Shaping a nanobody against human BTBD19

The surface of human BTB/POZ domain-containing protein 19 (BTBD19) that this nanobody covers is made mostly of helices and loops. It is rich in charged side chains, with a few hydrophobic ones among them. All structures and outcomes here come from computation, and none has been measured in an experiment.

Target sequence: MEPLGLVVHGKAEPFSAALRSLVNNPRYSDVCFVVGQERQEVFAHRCLLACRCNFFQRLLGTEPGPGVPSPVVLSTVPTEAFLAVLEFLYTNSVKLYRHSVLEVLTAAVEYGLEELRELCLQFVVKVLDVDLVCEALQVAVTFGLGQLQERCVAFIEAHSQEALRTRGFLELSAAALLPLLRSDKLCVDEAELVRAARSWARVGAAVLERPVAEVAAPVVKELRLALLAPAELSALEEQNRQEPLIPVEQIVEAWKCHALRRGDEARGAPCRRRRGTLPREHHRFLDLSFK

Starting binder: EVQLVESGGGLVQAGGSLRLFCAASGFTVSDNYMAWLRQAPGKRREWVALIYSGGSTDYADSVKDRFTISRDNAKNTVSLQMNSLKPEDTAIYFCAKRGYYGSRFYGTYDHWGQGTQVTVSS

A model of the two together, with the target as the first chain:
């Protein structure tokens, strides 16, 4: 004969509110984090972190010594994103904002918080716009988030002119830029795309303290120089002499396409137009080899 | 050299309005993400508003529908229109520029102004 029991439930909101009050609260705290580049102190509670997150279980598995606890340094996460993670761990809920969601997503991936990651992904897709899309693409490429990557590429293909002018575009890694430069669906002319690539490489060169040509080397073969008119190629040669971006051999192959009146895909100078390619007279011999 | 100079702070009665200005030099405001942050006495610096390089804006919940961030690209300035001010808006307000390659720190600012005091009396 088994005893009868009844599961009863208290109100969820007062319970959640009580736990929310402990986020970054030194009362009863037993760990202090030093977070981000601003090195802000954040107080937390080991039991809540360890039971909710395997990353923190392993990070905090070392017994604290007697006396004054040593702070745990987390230099790669901004304070706002870390506090959002804590709120989610404490209360199973968090409000997401467009300005910080990519950092919360990054933290969720790095801390192995699969549910928070999926919630952040849904939010990013919902608020995706021209100002966010390139940064979202970079995060997607960095962490292999294939669905987000596909959504970002499609968005940029539909809004190419605007997206290429954003600061987020200038901050893309070469790995994130390559899927864009390989796309036939970009609604931007090749002359403008060459200018965008130079702007991108200049920012990378200044930040990484490397020559522009070195920064550009992984991506420049994806520029379709055969689509440029002779006057545009001449202007590019002059710009390249002053600030090298593109290997001279690639420019020479584009001139060969003009001189021989044909394309040559085997030399990495693709002749295939993009959706935004503006017409030029010589395009007729690149497209019309069967007529 | 990058410089940010805030102005327009002062004492105002609750329910009043104030407009803050940030004059930028050494960079182009429209090529960057620009923000206003504030620090009340005894509290950490908190984000208030952001204007993206493409012109879209975001606001903290505490100021949404009361504050408006904008920029004047011809004058290379950023401003914050603050309406329906409350005593809890009392703080030093900072103008800030977001740095490049903050991929691990997308909310990280690399340059700040000196701040301007806003005091809202009840």
């Amino acid at each position: 004969m088994e005893p009868l029991g009844l599961v009863v439930h208290g109100k969820a909101e007062p319970f959640s509110a009580a736990l929310r009050s402990l986020v970054n609260n030194p009362r009863y705290s037993d760990v202090c984090f030093v977070v981000g580049q601003e090195r802000q102190e954040v107080f937390a509670h080991r039991c809540l972190l360890a039971c909710r997150c395997n990353f923190f279980q392993r990070l905090l598995g070392t017994e604290p010594g007697p006396g004054v606890p040593s702070p745990v340094v987390l230099s790669t996460v901004p304070t706002e994103a870390f506090l959002a993670v804590l709120e989610f761990l404490y209360t199973n809920s968090v409000k997401l904002y467009r300005h910080s969601v990519l950092e919360v997503l990054t933290a969720a991936v790095e801390y192995g918080l699969e549910e928070l990651r999926e919630l952040c992904l849904q939010f990013v897709v919902k608020v995706l716009d021209v100002d966010l899309v390139c940064e979202a693409l970079q995060v997607a490429v960095t962490f292999g988030l294939g669905q987000l990557q596909e959504r970002c590429v499609a968005f940029i293909e539909a809004h190419s002119q605007e997206a290429l002018r954003t600061r987020g575009f200038l901050e893309l890694s070469a790995a994130a830029l390559l899927p864009l430069l390989r796309s036939d669906k970009l609604c931007v002319d090749e002359a403008e795309l060459v200018r965008a690539a130079r702007s991108w490489a200049r920012v990378g060169a200044a930040v990484l303290e490397r020559p522009v040509a070195e920064v550009a080397a992984p991506v420049v073969k994806e520029l379709r120089l055969a689509l440029l008119a002779p006057a545009e190629l001449s202007a590019l040669e002059e710009q390249n002499r002053q600030e090298p971006l593109i290997p001279v051999e690639q420019i020479v192959e584009a001139w060969k396409c003009h001189a021989l009146r044909r394309g040559d895909e085997a030399r990495g100078a693709p002749c295939r137009r993009r959706r935004g390619t503006l017409p030029r007279e010589h395009h007729r011999f690149l497209d019309l080899s069967f007529k | 050299e990058v410089q940010l100079v805030e102005s327009g702070g002062g004492l105002v009665q609750a329910g009043g309005s104030l407009r803050l200005f940030c004059a930028a030099s050494g960079f182009t405001v429209s090529d960057n993400y620009m923000a206003w942050l504030r620090q009340a006495p005894g509290k950490r610096r908190e984000w208030v508003a952001l204007i993206y390089s493409g012109g879209s804006t975001d606001y903290a919940d505490s100021v949404k529908d009361r504050f408006t961030i904008s920029r004047d690209n011809a004058k290379n300035t950023v401003s914050l229109q603050m309406n329906s001010l409350k005593p809890e808006d009392t703080a030093i307000y900072f103008c800030a520029k977001r740095g490049y390659y903050g991929s691990r720190f997308y909310g990280t600012y690399d340059h700040w102004g000196q701040g301007t005091q806003v005091t809202v009396s009840s």

Numbering runs sequentially along each chain and follows no antibody scheme. Each variant is built on and compared with the template, the best design so far.

Problem. We change A to V at position 60 in the framework, and G to W at position 102 and G to R at position 107 in the CDR3 loop. Binder A60 and G102 have no lasting contact, while G107 grazes target E103. What do larger side chains do here?

Solution. Predicted affinity is much higher, and this variant becomes the template. The pose shifts, and binder W102 lies against target E171, L172, W200, G204 and L208. Binder R107 forms salt bridges with target E103 and E135, while V60 only brushes target Y97. Covering a hydrophobic patch and pairing charges probably both help, though their shares cannot be separated.

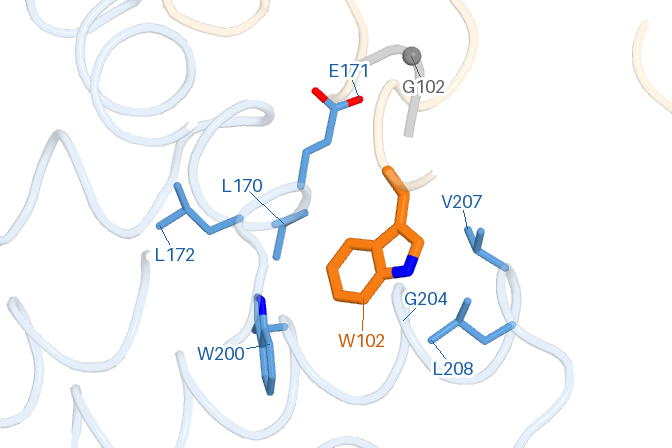
G to W at position 102 near target E171, W200 and L208, with the old binder laid onto the new pose, the old side chain gray, the new one orange and target residues blue. Only one of the repeated predictions is pictured each time, with dashes for its possible hydrogen bonds; the text counts only contacts that most of the models share.

Problem. Binder F105 rests on target T76, and T108, also in CDR3, has no steady partner. What follows from F to G at position 105 and T to V at position 108?

Solution. Predicted affinity is about the same, so the template stays. Glycine gives up the contact, and valine just reaches target Q37. The ring may contribute little.

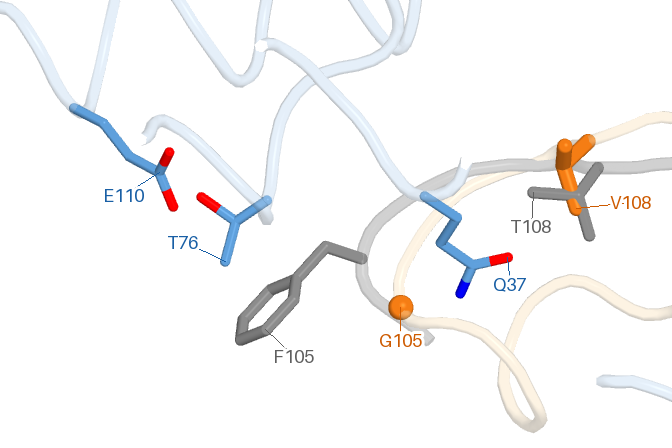
F to G at position 105 and T to V at position 108, with target Q37, T76 and E110.

Problem. Suppose we combine W to F at position 102, F to G at position 105 and T to K at position 108. The tryptophan covers the patch around target L172, the phenylalanine meets target T76, and the threonine is unengaged. How does the variant fare?

Solution. The calculation has no clear preference, and we keep the template. Binder F102 sits against target E171, L172 and V207, suggesting that a smaller ring can serve. Binder K108 pairs with target E80 and E103, yet these salt bridges bring the combination no net gain.

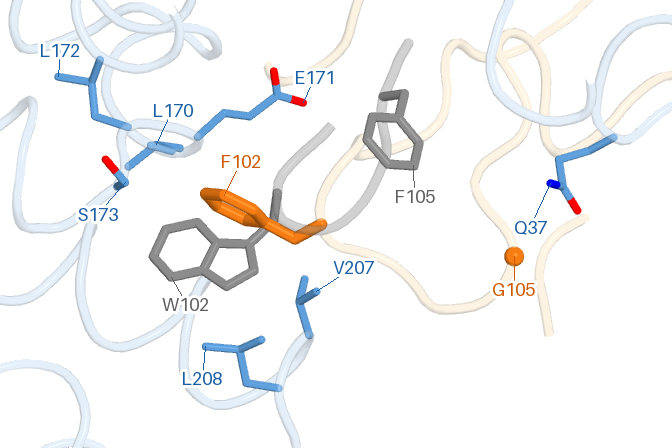
W to F at position 102 and F to G at position 105, with target Q37, E171, L172 and V207.

Problem. Binder L50 in CDR2 leans on target H99, as F105 does on target T76. What if we make L to F at position 50 with F to G at position 105?

Solution. The variant is expected to bind about as well, and is set aside. Binder F50 meets the same histidine, so either hydrophobic side chain seems to fit.

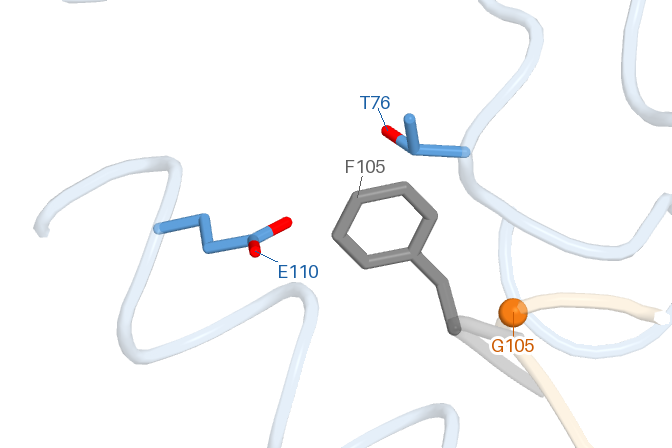
F to G at position 105, with target T76 and E110.

Problem. Consider V to A at position 60, Y to D at position 101, F to G at position 105 and T to K at position 108. The valine brushes target Y97, the tyrosine's backbone hydrogen-bonds to target E171, the phenylalanine touches target T76, and the threonine lacks a partner. Where does the balance fall?

Solution. Predicted affinity hardly moves, and the template stands. Binder A60, D101 and G105 make no stable contact, and K108 merely grazes target Q37. The lysine's earlier salt bridges apparently depend on its surroundings.

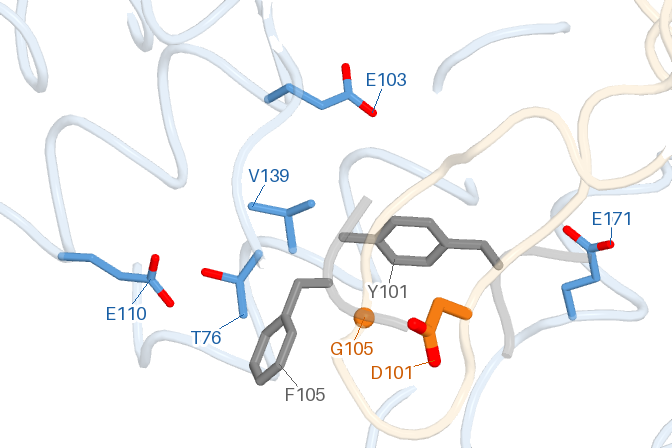
Y to D at position 101 and F to G at position 105, with target T76, E103 and E171.

Problem. What does F to G at position 105 do alone, removing the ring that rests on target T76?

Solution. It is neither favored nor disfavored by the calculation, so the template is retained. Glycine finds no partner. With the change isolated, we can infer that this ring is dispensable here.

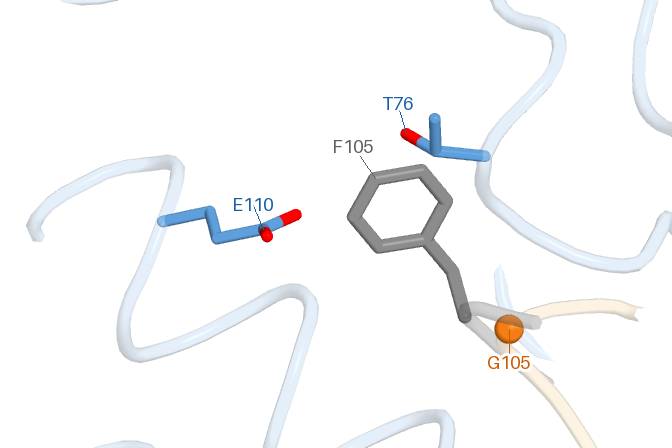
F to G at position 105, beside target T76 and E110.

Problem. In CDR3, the backbone of binder Y101 bonds to target E171, and R104 lightly touches target Q37. What comes of Y to D at position 101 with R to S at position 104?

Solution. This is expected to be a stronger binder, and it becomes the template. Binder D101 hydrogen-bonds to target Q37, S104 settles against target T76, and F105 moves to target T142. The loop seems to find a better arrangement. Since D101 also appeared in a neutral variant, the gain may need the serine or the pair.

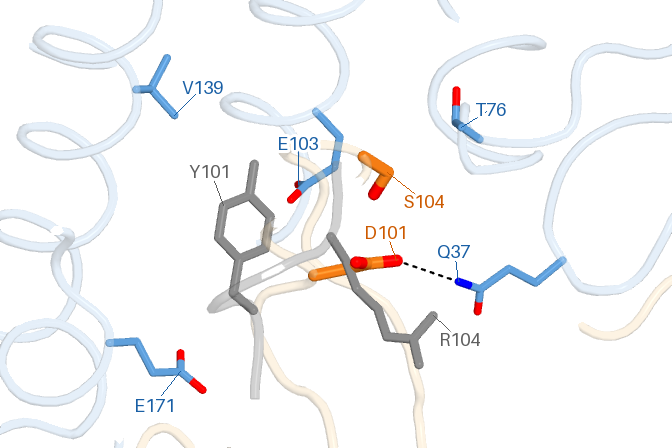
Y to D at position 101 and R to S at position 104, with target Q37, T76 and E171.

Problem. Now take G to H at position 55 in CDR2, with G to N at position 99 and R to K at position 107 in CDR3. The glycines skim target D131 and E171, respectively. The arginine bridges target E103 and E135, lies against target L102 and hydrogen-bonds to the backbone of target H99. What do you expect?

Solution. Predicted affinity is lower, and the changes are dropped. Binder H55 and N99 make only the same glancing contacts. Lysine keeps the salt bridges but loses target H99 and L102. Arginine's longer, branched side chain may therefore offer more than charge, although replacing flexible glycines could also be costly.

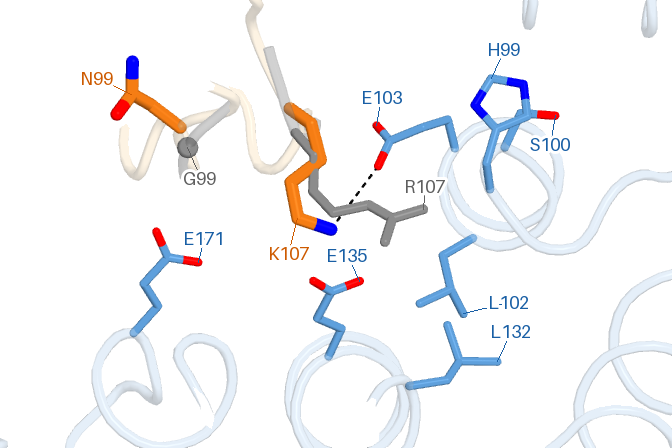
R to K at position 107 and G to N at position 99, with target H99, E103, E135 and E171.

Problem. Binder L50 touches target H99, S103 in CDR3 has no regular contact, and F105 lies on target T142. How do L to F at position 50, S to P at position 103 and F to G at position 105 work together?

Solution. The variant is slightly favored by the calculation and becomes the template. Binder F50 stays on target H99, now joined by binder Y52, while P103 and G105 have no steady partners. The contacts explain little; proline and glycine may help the loop turn.

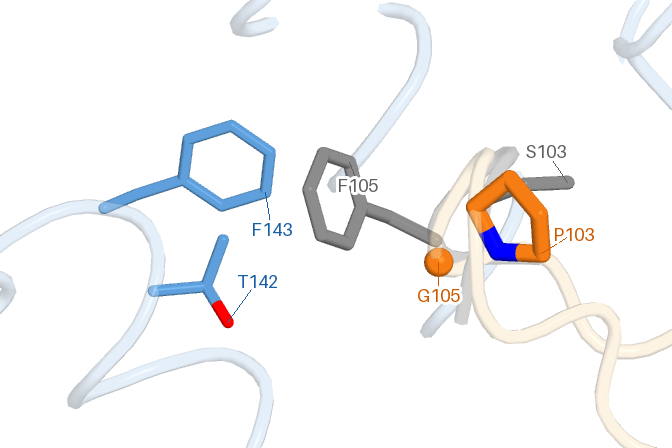
F to G at position 105 and S to P at position 103, with target T142 and F143.

Problem. Binder S104 sits against target T76, and T108 now brushes target Q37 and P78. What happens with S to T at position 104 and T to V at position 108?

Solution. Predicted affinity is essentially unchanged, and the template remains. Both new residues keep the old partners, plausibly because their sizes change little.

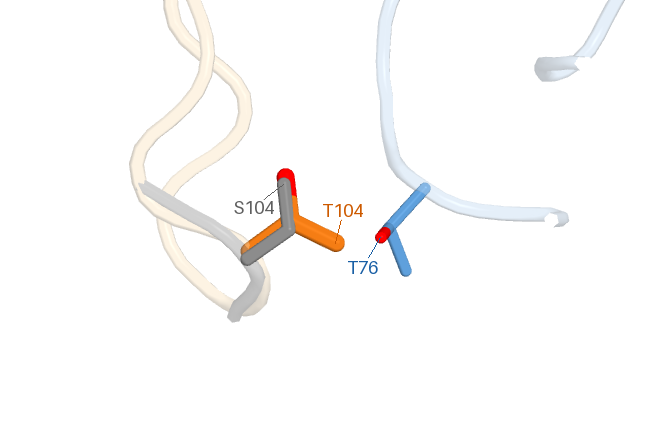
S to T at position 104, with target T76.

Problem. Binder D58 in CDR2 forms a salt bridge with target R98, and binder S104 meets target T76. What is the effect of D to Y at position 58 and S to Q at position 104?

Solution. The variant is expected to be a far weaker binder and is discarded. No reliable pose emerges, so its contacts cannot be read. Replacing a paired charge with a bulky neutral ring is a likely cause, but the longer glutamine may also fit poorly.

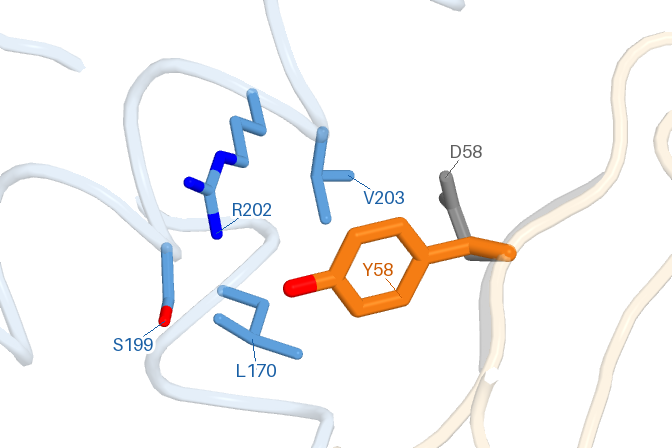
D to Y at position 58, with the old binder laid onto the new pose and target L170, S199, R202 and V203 drawn.

Problem. We try D to E at position 31 in CDR1, V to A at position 60 and T to V at position 108. The aspartate grazes target R167, the valine target Y97, and the threonine target Q37 and P78. How does the prediction respond?

Solution. The calculation rates it level with the template, which we keep. Binder E31 and V108 remain in faint contact, and A60 loses touch. These positions appear peripheral.

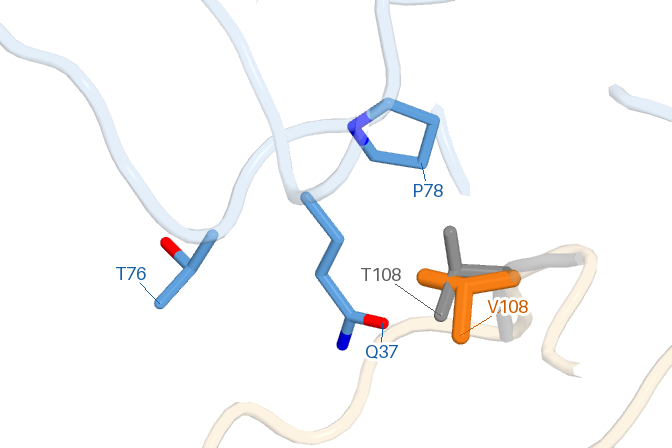
T to V at position 108, with target Q37, T76 and P78.

Problem. Binder D101 and T108 both skim target Q37, and the threonine also reaches target P78. What about D to N at position 101 with T to V at position 108?

Solution. The pair is disfavored by the calculation and is not carried forward. Binder N101 now brushes target E171, V108 presses on target Q37, and W102 loses its contact with target V207. Because the valine also occurs in neutral variants, suspicion falls on the asparagine, which may reposition the loop.

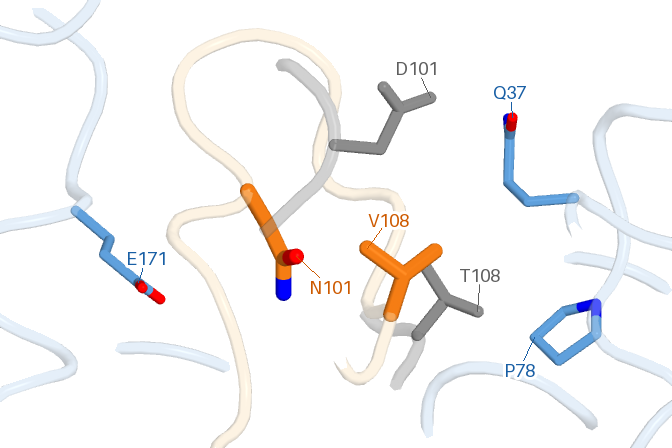
T to V at position 108 and D to N at position 101, with target Q37, P78 and E171.

Problem. Binder N32 in CDR1 lies just within reach of target R167, as T108 does of target Q37 and P78. What results from N to D at position 32 and T to V at position 108?

Solution. Predicted affinity is much the same, and the template holds. Both residues keep their light contacts. The new negative charge forms no salt bridge with target R167, which may be why nothing is gained.

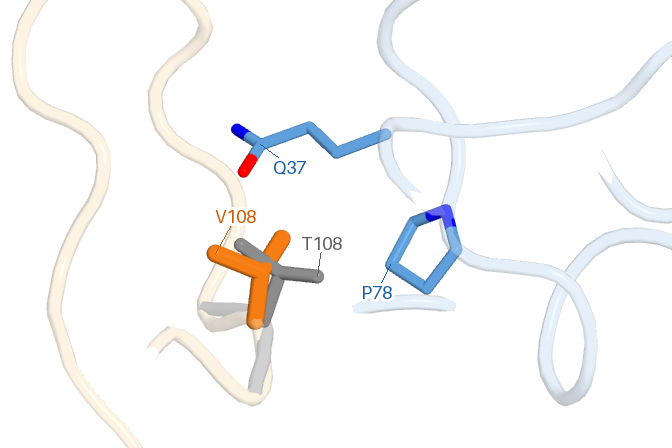
T to V at position 108, with target Q37 and P78.

The best design overall carries F50, V60, D101, W102, P103, S104, G105 and R107. Its interface is confidently modelled, and its predicted affinity is far higher than that of the starting binder.

Final sequence: EVQLVESGGGLVQAGGSLRLFCAASGFTVSDNYMAWLRQAPGKRREWVAFIYSGGSTDYVDSVKDRFTISRDNAKNTVSLQMNSLKPEDTAIYFCAKRGYDWPSGYRTYDHWGQGTQVTVSS

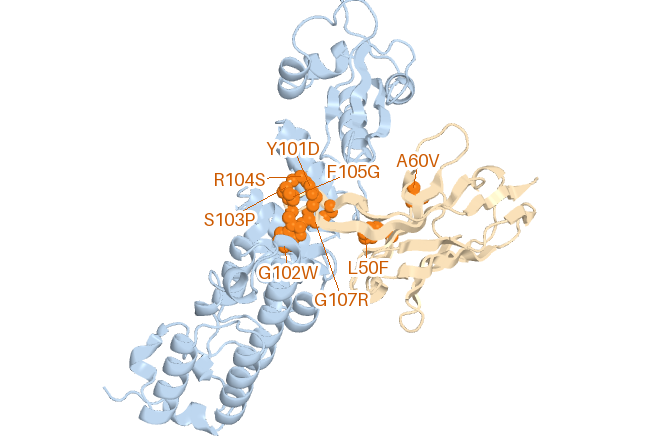
The whole final complex, with the target pale blue, the binder pale orange and side chains that differ from the start as orange spheres.

What, then, does this target want? In CDR3, the predictions favor an aromatic side chain at binder position 102, against target E171 and V207, and an arginine at 107 between target E103 and E135. They favor aspartate at 101 together with a small serine or threonine at 104, beside target T76. Binder Y106, never varied, spreads over target T76 to P78 and hydrogen-bonds to target E110.

Elsewhere, the modelled interface rests on binder D58 pairing with target R98, S56 bonding to target R98 and D131, and D61 pairing with target K95. Binder W47, Y52 and a hydrophobic residue at 50 gather around target H99. Binder position 105 needs no ring, and the changes tried at 31, 32, 60 and 108 seem to matter little.

The predictions disfavor variants that pair tyrosine at 58 with glutamine at 104, put asparagine at 101, or put lysine at 107 while replacing the glycines at 55 and 99. Each warning comes from combined changes, so the cautious course is to preserve the binder's D58, D101 and R107 and keep position 104 small.